# Changing a minibinder at the surface of TusA

The binder covered a patch of the bacterial sulfurtransferase TusA where a cysteine- and proline-containing loop ran into a helix, with a second helix alongside. The patch was largely nonpolar, bordered by polar and charged side chains.

Target sequence: MKQLELDARRLLCPLPVIKTQNKVAELSSGDLLKVICTDPGALSDIPAWARIHGHQIVESVEEGDEITITVRVGA

Starting minibinder, 91 residues: SEEEESAEELAEEALELLDKIENGDPDEKEIDKLIKLLTKLLKELGFEDAEDFAKNFKKWIANPKDRKLLLKSLKNFVKKIKKIIKEKKKS

Co-folded model of the target and the binder:
């Protein structure tokens, strides 16, 4: 199991979710990807995308202007 | 002779096409036109990976479930860009 970070700060949606999908394509089932965003639209885009593709949102944290969404790669 | 298109004009055209596609049943030509507009807009903004993102936009639109998510998000994206361009022209 790998745990990686993806810096998507200062990117407007849908760019964060697109970068997330591209990064997840390099990962395996069970891996964790922490996506760091500043556009609040990521709280809608990334969970919706994860649901469509069978990934799991294990954590969402908002602190200041930063949003961290942790995705567990599905099968 | 050809006229130069502004980023604002590209954004307006993209919004109109996004609305048409969202409310209709888009065909391949309409999707290709949208992707070309978005690519031009990204390049106008100095986005390095414009062609790569355009490829991903097209891939997402090909899947009906991804299409709905992408169109909603792109609409908000272009609206934000249009507002930014408009504010720059005023100052």
């Amino acid at each position: 199991m790998k745990q990686l970070e993806l810096d998507a700060r200062r990117l407007l949606c849908p760019l964060p979710v697109i970068k997330t999908q591209n990064k997840v394509a390099e990962l395996s089932s069970g891996d964790l990807l922490k996506v760091i965003c500043t556009d609040p639209g990521a709280l809608s885009d990334i969970p919706a995308w994860a649901r469509i593709h069978g990934h799991q949102i294990v954590e969402s944290v908002e602190e200041g202007d930063e949003i961290t969404i942790t995705v567990r790669v599905g099968a | 002779s050809e006229e130069e298109e502004s980023a604002e004009e590209l954004a307006e055209e993209a919004l109109e096409l996004l609305d048409k596609i969202e409310n209709g049943d888009p065909d391949e030509k309409e999707i290709d036109k949208l992707i070309k507009l978005l690519t031009k807009l990204l390049k106008e903004l100095g986005f390095e990976d414009a062609e790569d993102f355009a490829k991903n936009f097209k891939k997402w639109i090909a899947n009906p479930k991804d299409r709905k998510l992408l169109l909603k998000s792109l609409k908000n994206f272009v609206k934000k860009i249009k507002k930014i361009i408009k504010e720059k022209k005023k100052s």

At the start, binder helix 3 lay along target L15, V17, I18, K19 and Q21. Binder helix 4 crossed target L12, C13 and P14, reached A48 and W49, and made polar contacts with D39, D45 and H53.

All structures and effects here were computed, and none was measured experimentally. Each variant was made from the current lead, the best design up to that point, and compared with it. Changes always refer to binder residues.

## 1. K65N and F77L

K65N with F77L had no appreciable effect on predicted binding. In a binder loop, N65 only grazed target I52, where lysine had rested. On helix 4, L77 kept the phenylalanine's contacts with target L12 and P14 but lost C13. These losses appeared tolerable, and the starting design remained the current lead.

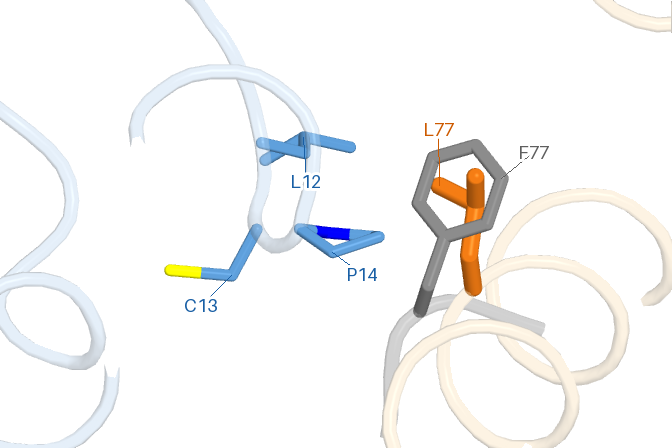
F77L, with the old side chain in gray, the new one in orange, and target L12, C13 and P14 in blue. These views use one predicted model apiece and draw its polar contacts as dashes; the text follows the consensus of the predictions, so the two can differ.

## 2. D66L

The D66L variant was predicted to bind less avidly than the current lead. D66, on binder helix 4, had hydrogen-bonded to target H53. Leucine cannot make that bond, but the variant could not be placed reliably on the target, so the cause remained open. It was not kept.

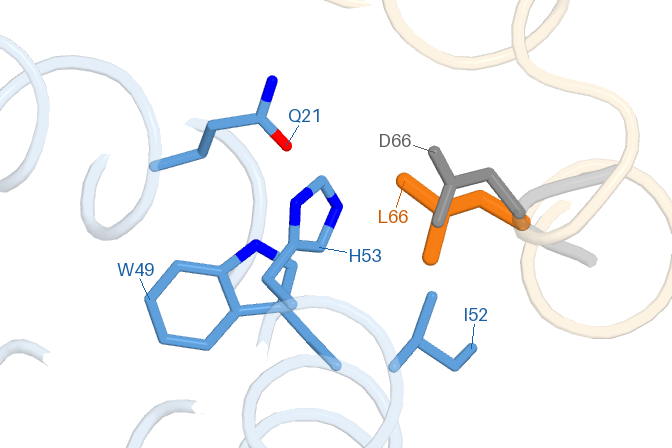
D66L beside target Q21, W49, I52 and H53.

## 3. A7P

No effect on affinity was expected from A7P. This position on binder helix 1 made no lasting target contact as either residue. Proline usually strains a helix, but may have been tolerated so near the start of the chain. The current lead stayed.

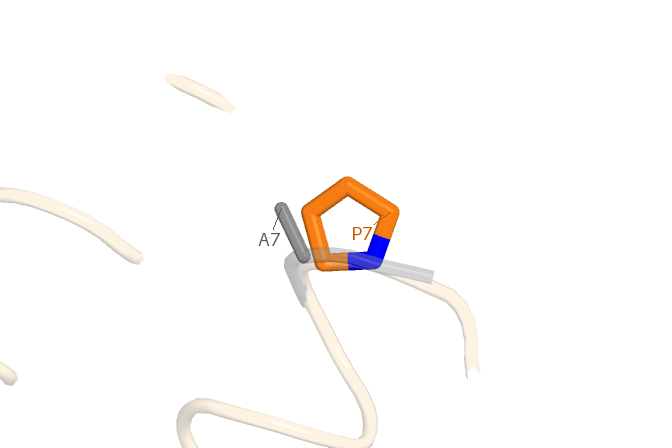
A7P, with no target residue close enough to be drawn.

## 4. D66E and L69I

In this binder, D66E with L69I reduced predicted binding. On helix 4, D66 had bonded to target H53, and L69 had rested against target A48 and W49. Glutamate adds length and isoleucine branches nearer the backbone, but without a dependable model of the complex, neither could be blamed. Both were dropped.

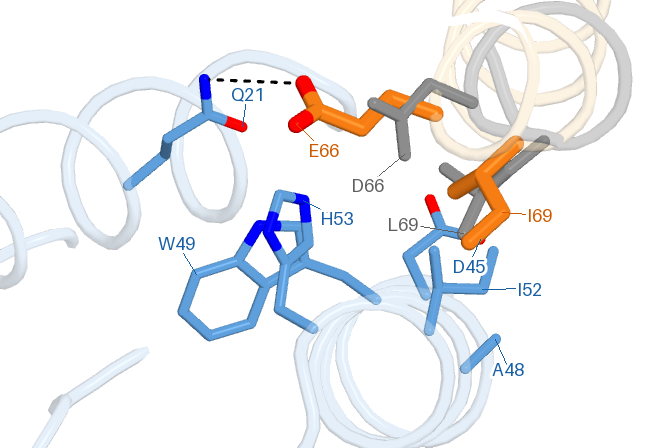
L69I and D66E with target Q21, D45, A48, W49, I52 and H53.

## 5. L69A and K80P

As modelled, L69A with K80P made the binder less sticky toward the target. No trustworthy bound arrangement emerged. Alanine removed most of the side chain that had met target A48 and W49, while proline removed the charge paired with target D39 and may have distorted helix 4. Either could have mattered, and neither was kept.

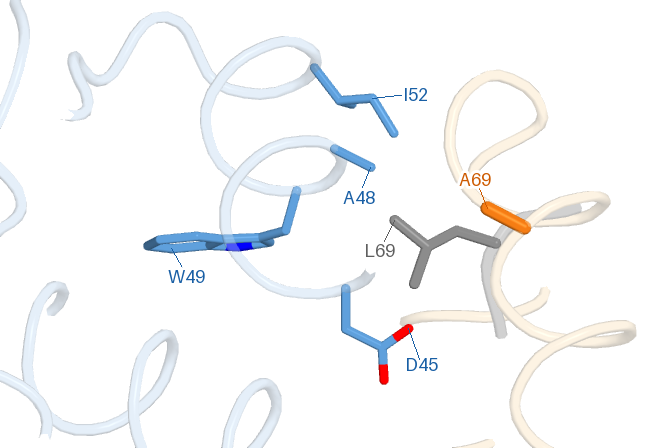
L69A, with the variant laid onto the earlier design's pose, near target D45, A48, W49 and I52.

## 6. F77M and K80R

Predicted binding after F77M and K80R was improved, tentatively. On helix 4, the flexible M77 lay against target L12 and P14, without the phenylalanine's contact with C13. R80 preserved the salt bridge to target D39. Arginine's broad charged group may have suited that carboxylate, but the contacts did not explain the gain or single out either change. This variant became the current lead.

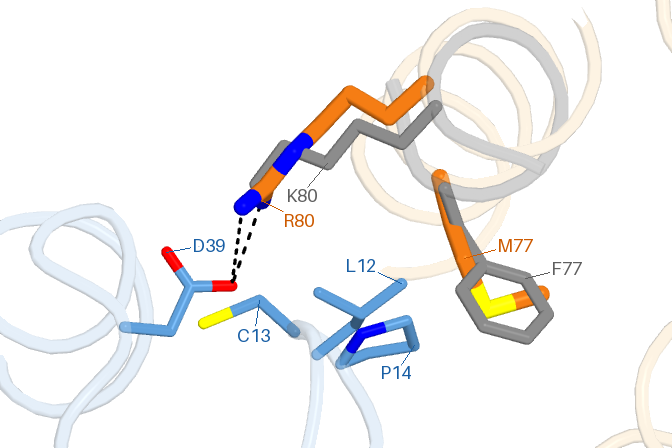
F77M and K80R with target L12, C13, P14 and D39.

## 7. D66A and S73R

D66A with S73R weakened computed binding. A66 exchanged the hydrogen bond to target H53 for contact with I52. Further along helix 4, R73 stayed against target P14 and replaced serine's hydrogen bond to D45 with a salt bridge.

Elsewhere, binder D49 paired with target K19 and binder N56 met target N22, but binder F57 lost target L15 and I18, and binder M77 lost target L12. The new salt bridges may not have repaid the lost nonpolar packing. The variant was set aside.

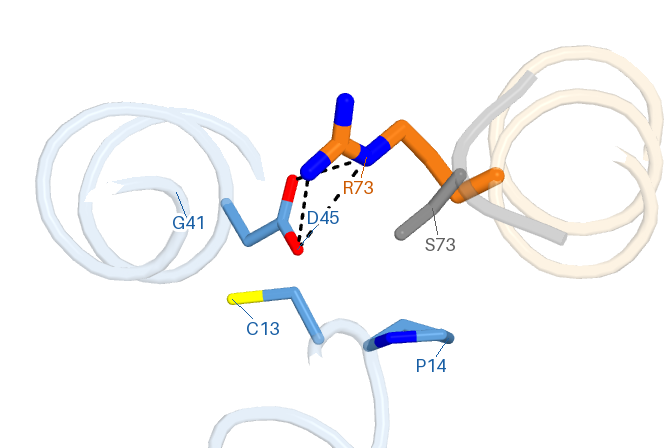
S73R near target C13, P14, G41 and D45.

## 8. L45I, D66S and L74S

The variant with L45I, D66S and L74S was expected to bind less avidly than the current lead. Position 45 on binder helix 2, previously without a steady contact, now brushed target L12. S66 only skimmed target Q21 and H53, losing the hydrogen bond, and S74 on helix 4 kept little of leucine's contact with target P14. Binder F53 also lost target K19, and binder F57 lost target L15 and I18, suggesting a wider loosening. None was kept.

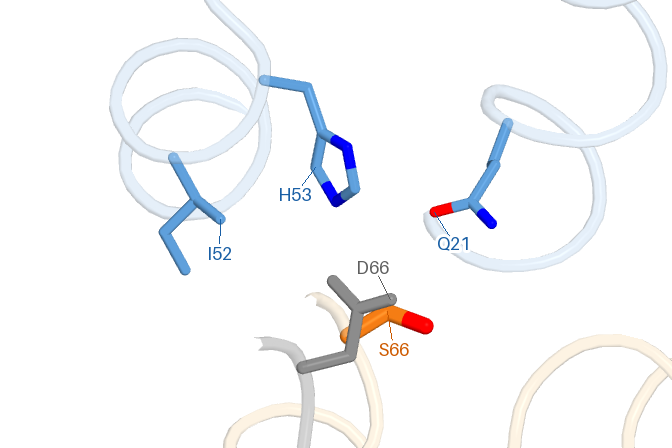
D66S beside target Q21, I52 and H53.

## 9. W60Y and L69Q

The predicted effect of W60Y and L69Q on affinity was detrimental. W60 on helix 3 had spanned target V17, I18, Q21 and W49, whereas the smaller tyrosine reached only I18 and Q21. Binder Q69 hydrogen-bonded to target D45 but gave up leucine's packing against A48, W49 and I52. Binder F53 and F57 lost the same contacts as in variant 8. Poorer coverage of nonpolar surface was a plausible cause, and the current lead stood.

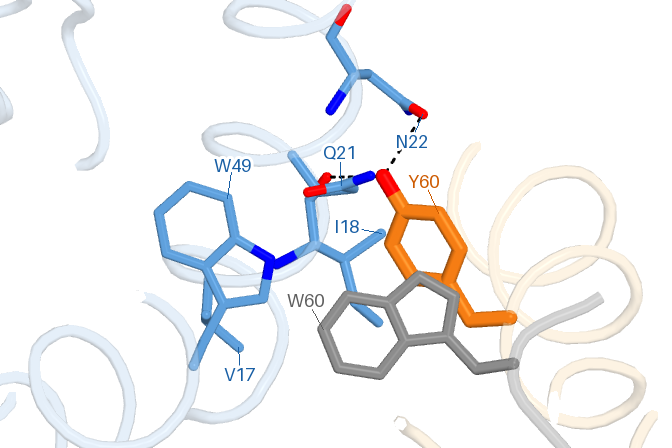
W60Y with target V17, I18, Q21, N22 and W49.

## 10. D66E and R80K

In this binder, D66E with R80K reduced modelled binding. E66 retained the hydrogen bond to target H53 and also leaned against that residue. K80 retained the salt bridge to target D39 and added contact with L12. With charges and partners preserved, the contacts did not account for the decline. The current lead kept D66 and R80.

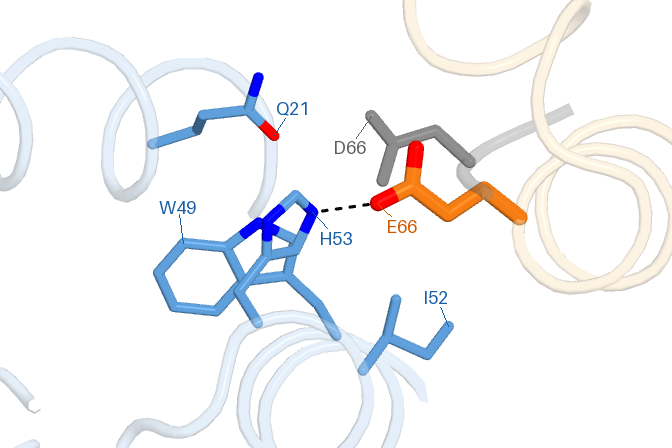
D66E near target Q21, W49, I52 and H53.

## 11. D49Y, F57L and I81V

D49Y, F57L and I81V together were predicted to make the binder stickier toward the target. Binder D49, in a loop, had lacked a steady partner. Tyrosine there hydrogen-bonded to the backbone of target R10 and L12 and lay against L11 and L15, a good match for a nonpolar ring with a polar tip. On helix 3, L57 only brushed target P14 and I18, whereas phenylalanine had pressed against L15 and I18. Position 81 on helix 4 stayed at the fringe of target L12.

Binder F53, N56 and K65 gained target P14, L15 and H53, respectively, while binder F47 lost target L11 and L15, and binder F53 lost target K19. The tyrosine seemed the likeliest contributor, though it was not tested alone. All three changes entered the current lead.

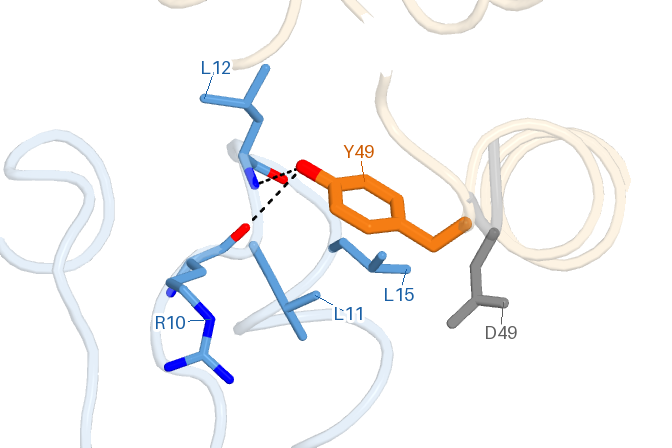
D49Y, with the old binder laid onto the new pose, beside target R10, L11, L12 and L15.

## 12. Y49T, F53M and N56I

Computed binding after Y49T, F53M and N56I was reduced, tentatively. The short T49 lost the backbone hydrogen bonds and target L11, and scarcely reached L15. On helix 3, M53 kept target L15 but lost P14, and I56 kept target I18 but lost L15. Although binder L57 settled against target P14, the hold on the target loop appeared thinner. The variant was dropped.

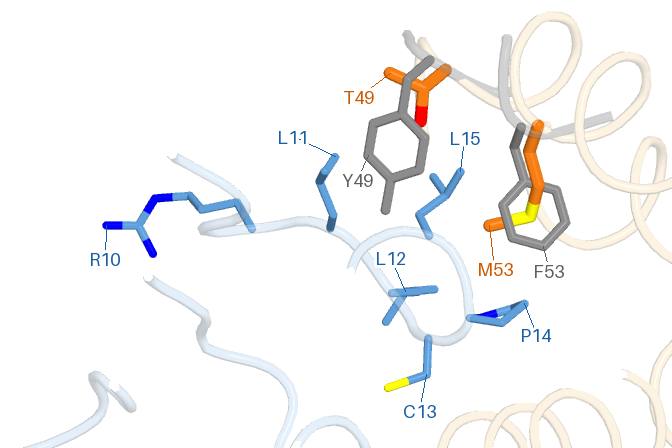
F53M and Y49T with target R10, L11, L12, C13, P14 and L15.

## 13. N56T and L74T

N56T with L74T improved predicted binding. T56 met target L15 and I18 as asparagine had, and its methyl group may have suited these nonpolar partners better. T74 kept only a faint version of leucine's contact with target P14. Meanwhile, binder L57 closed onto target P14, and binder D66 gained a hydrogen bond to target Q21. A small resettling may have helped, though neither change was isolated. Both were carried forward.

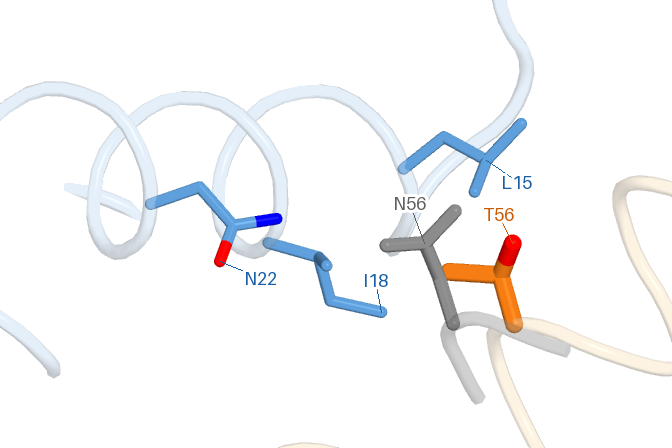
N56T near target L15, I18 and N22.

## 14. F47Y and L70R

The variant with F47Y and L70R was predicted to bind far less avidly than the current lead. Binder loop position 47 contacted target L12 with either ring. On helix 4, L70 had sat against target P14 and I18, whereas arginine merely grazed Q21. Binder W60 lost target Q21 and N22, and binder K65 lost target I52. A long, charged side chain in a nonpolar site was the more probable cause. Neither change was retained.

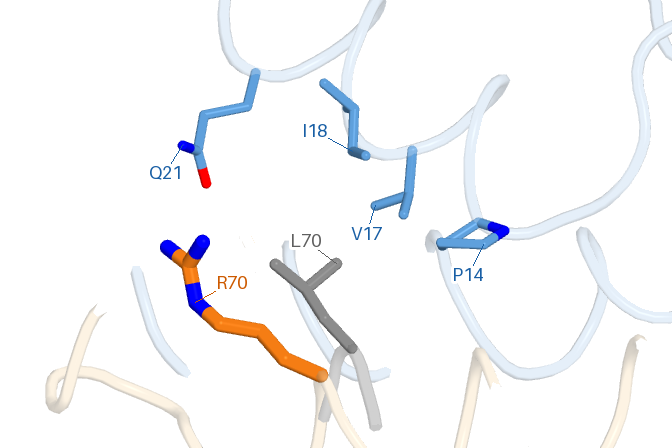
L70R beside target P14, V17, I18 and Q21.

## 15. F53M, L69S and S73F

The expected effect of F53M, L69S and S73F on affinity was strongly detrimental. Binder F53 had by now covered target L12, C13, P14 and L15, of which methionine kept only L15. S69 lost target A48 and W49 and hardly reached I52. F73 contacted target P14, V17, D45 and A48 but lacked serine's hydrogen bond to D45, and binder K65 lost target I52 and H53. The added ring apparently could not offset these losses, and the current lead stayed.

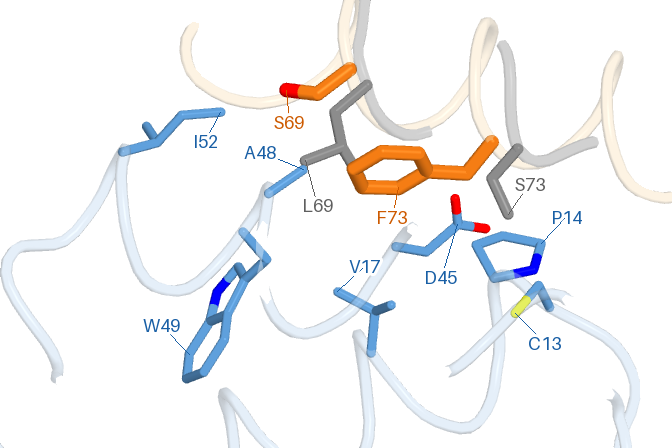
S73F and L69S with target C13, P14, V17, D45, A48, W49 and I52.

## 16. L70M and S73D

In this binder, L70M with S73D greatly reduced predicted binding. L70 had met target P14 and I18, while S73 had touched target P14 and hydrogen-bonded to D45. Aspartate would probably repel that carboxylate, but the variant's placement was too uncertain to confirm this or to clear the methionine. Both changes were discarded.

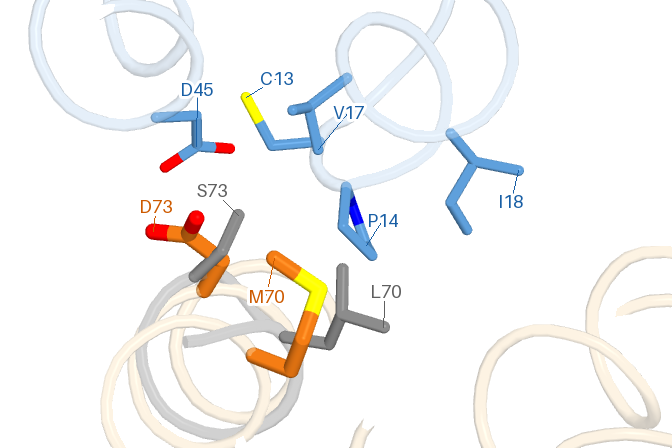
S73D and L70M near target C13, P14, V17, I18 and D45.

## 17. F53I and W60L

As computed, F53I with W60L left the binder much less sticky toward the target. I53 kept target L15 but lost L12, C13 and P14, and L60 kept target I18 but lost Q21 and N22. Binder L57 also left target P14, and binder D66 lost its bond to target Q21. The smaller aliphatic side chains seemed unable to cover the surface that the rings had spanned. The variant was not kept.

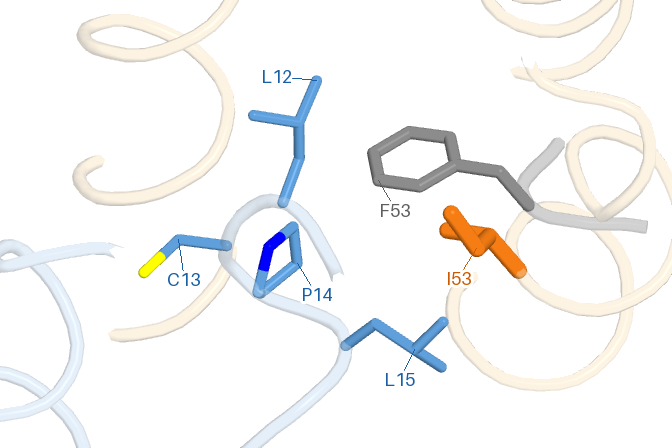
F53I beside target L12, C13, P14 and L15.

## 18. D66M

Predicted binding after D66M was improved, tentatively. Aspartate's hydrogen bonds to target Q21 and H53 gave way to packing against Q21 and W49. As a lone change, this showed that those bonds were replaceable in the model. Hydrophobicity alone seemed an incomplete explanation, since D66L had fared worse in the starting design. Methionine's unbranched reach, or the altered surroundings, may have made the difference. This variant became the current lead.

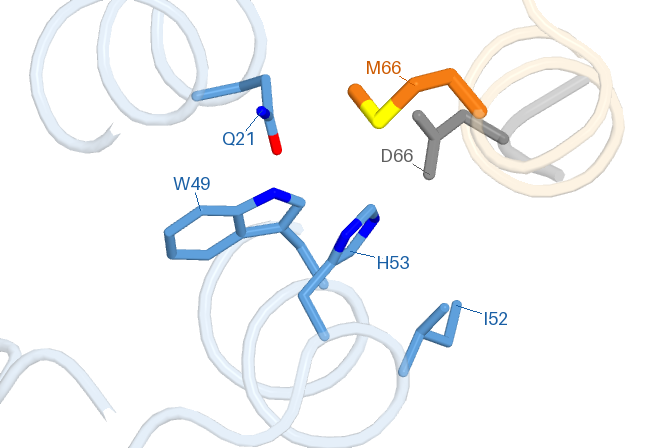
D66M with target Q21, W49, I52 and H53.

## 19. G24A, A62M and L69M

G24A, A62M and L69M together weakened modelled binding. Binder positions 24, in a loop, and 62, on helix 3, had no persistent target contact before or after. M69 kept target V17, A48 and W49 but lost I52, and binder M66 lost target W49. Leucine may have fitted this site better, although indirect effects from the other changes remained possible. None was carried forward.

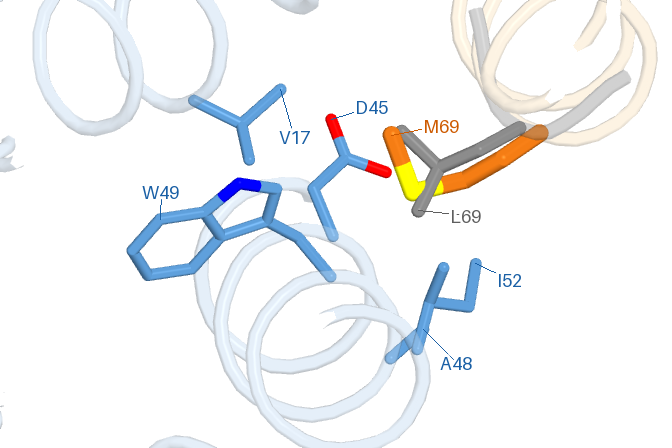
L69M near target V17, D45, A48, W49 and I52.

## The final design and what TusA wants from a binder

The best design was variant 18, which carried D49Y, N56T, F57L, D66M, L74T, F77M, K80R and I81V. It was predicted to bind far better than the starting design, and its interface was modelled with confidence.

Final sequence: SEEEESAEELAEEALELLDKIENGDPDEKEIDKLIKLLTKLLKELGFEYAEDFAKTLKKWIANPKMRKLLLKSTKNMVKRVKKIIKEKKKS

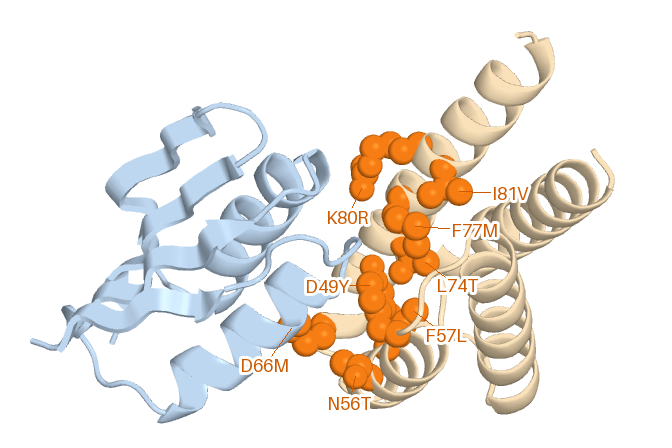
The whole final complex, with the target in pale blue, the binder in pale orange, and side chains that differ from the start as orange spheres.

The predictions favored broad aromatic cover of the target loop and adjoining helix. Binder Y49 bonded to the backbone of target R10 and L12, binder F53 covered target L12, P14 and L15, and binder W60 spanned target I18, Q21 and N22. Between the rings, the smaller binder T56 met target L15 and I18, and binder L57 met target P14.

Along binder helix 4, they favored nonpolar side chains of particular shapes: methionine at 66 against target Q21 and W49, leucine at 69 against V17, A48, W49 and I52, leucine at 70 against P14 and I18, and methionine at 77 against L12 and C13. Target D45 was best served by a small hydrogen-bonding serine at binder position 73, and target D39 by arginine at 80.

The predictions argued against shrinking the binder's rings at 49, 53 and 60, replacing leucine at 69, putting charge at 70, or putting bulk or negative charge at 73. Because those changes came in combinations, each warning remained an inference. Overall, new polar contacts did not rescue variants that gave up much of their nonpolar fit.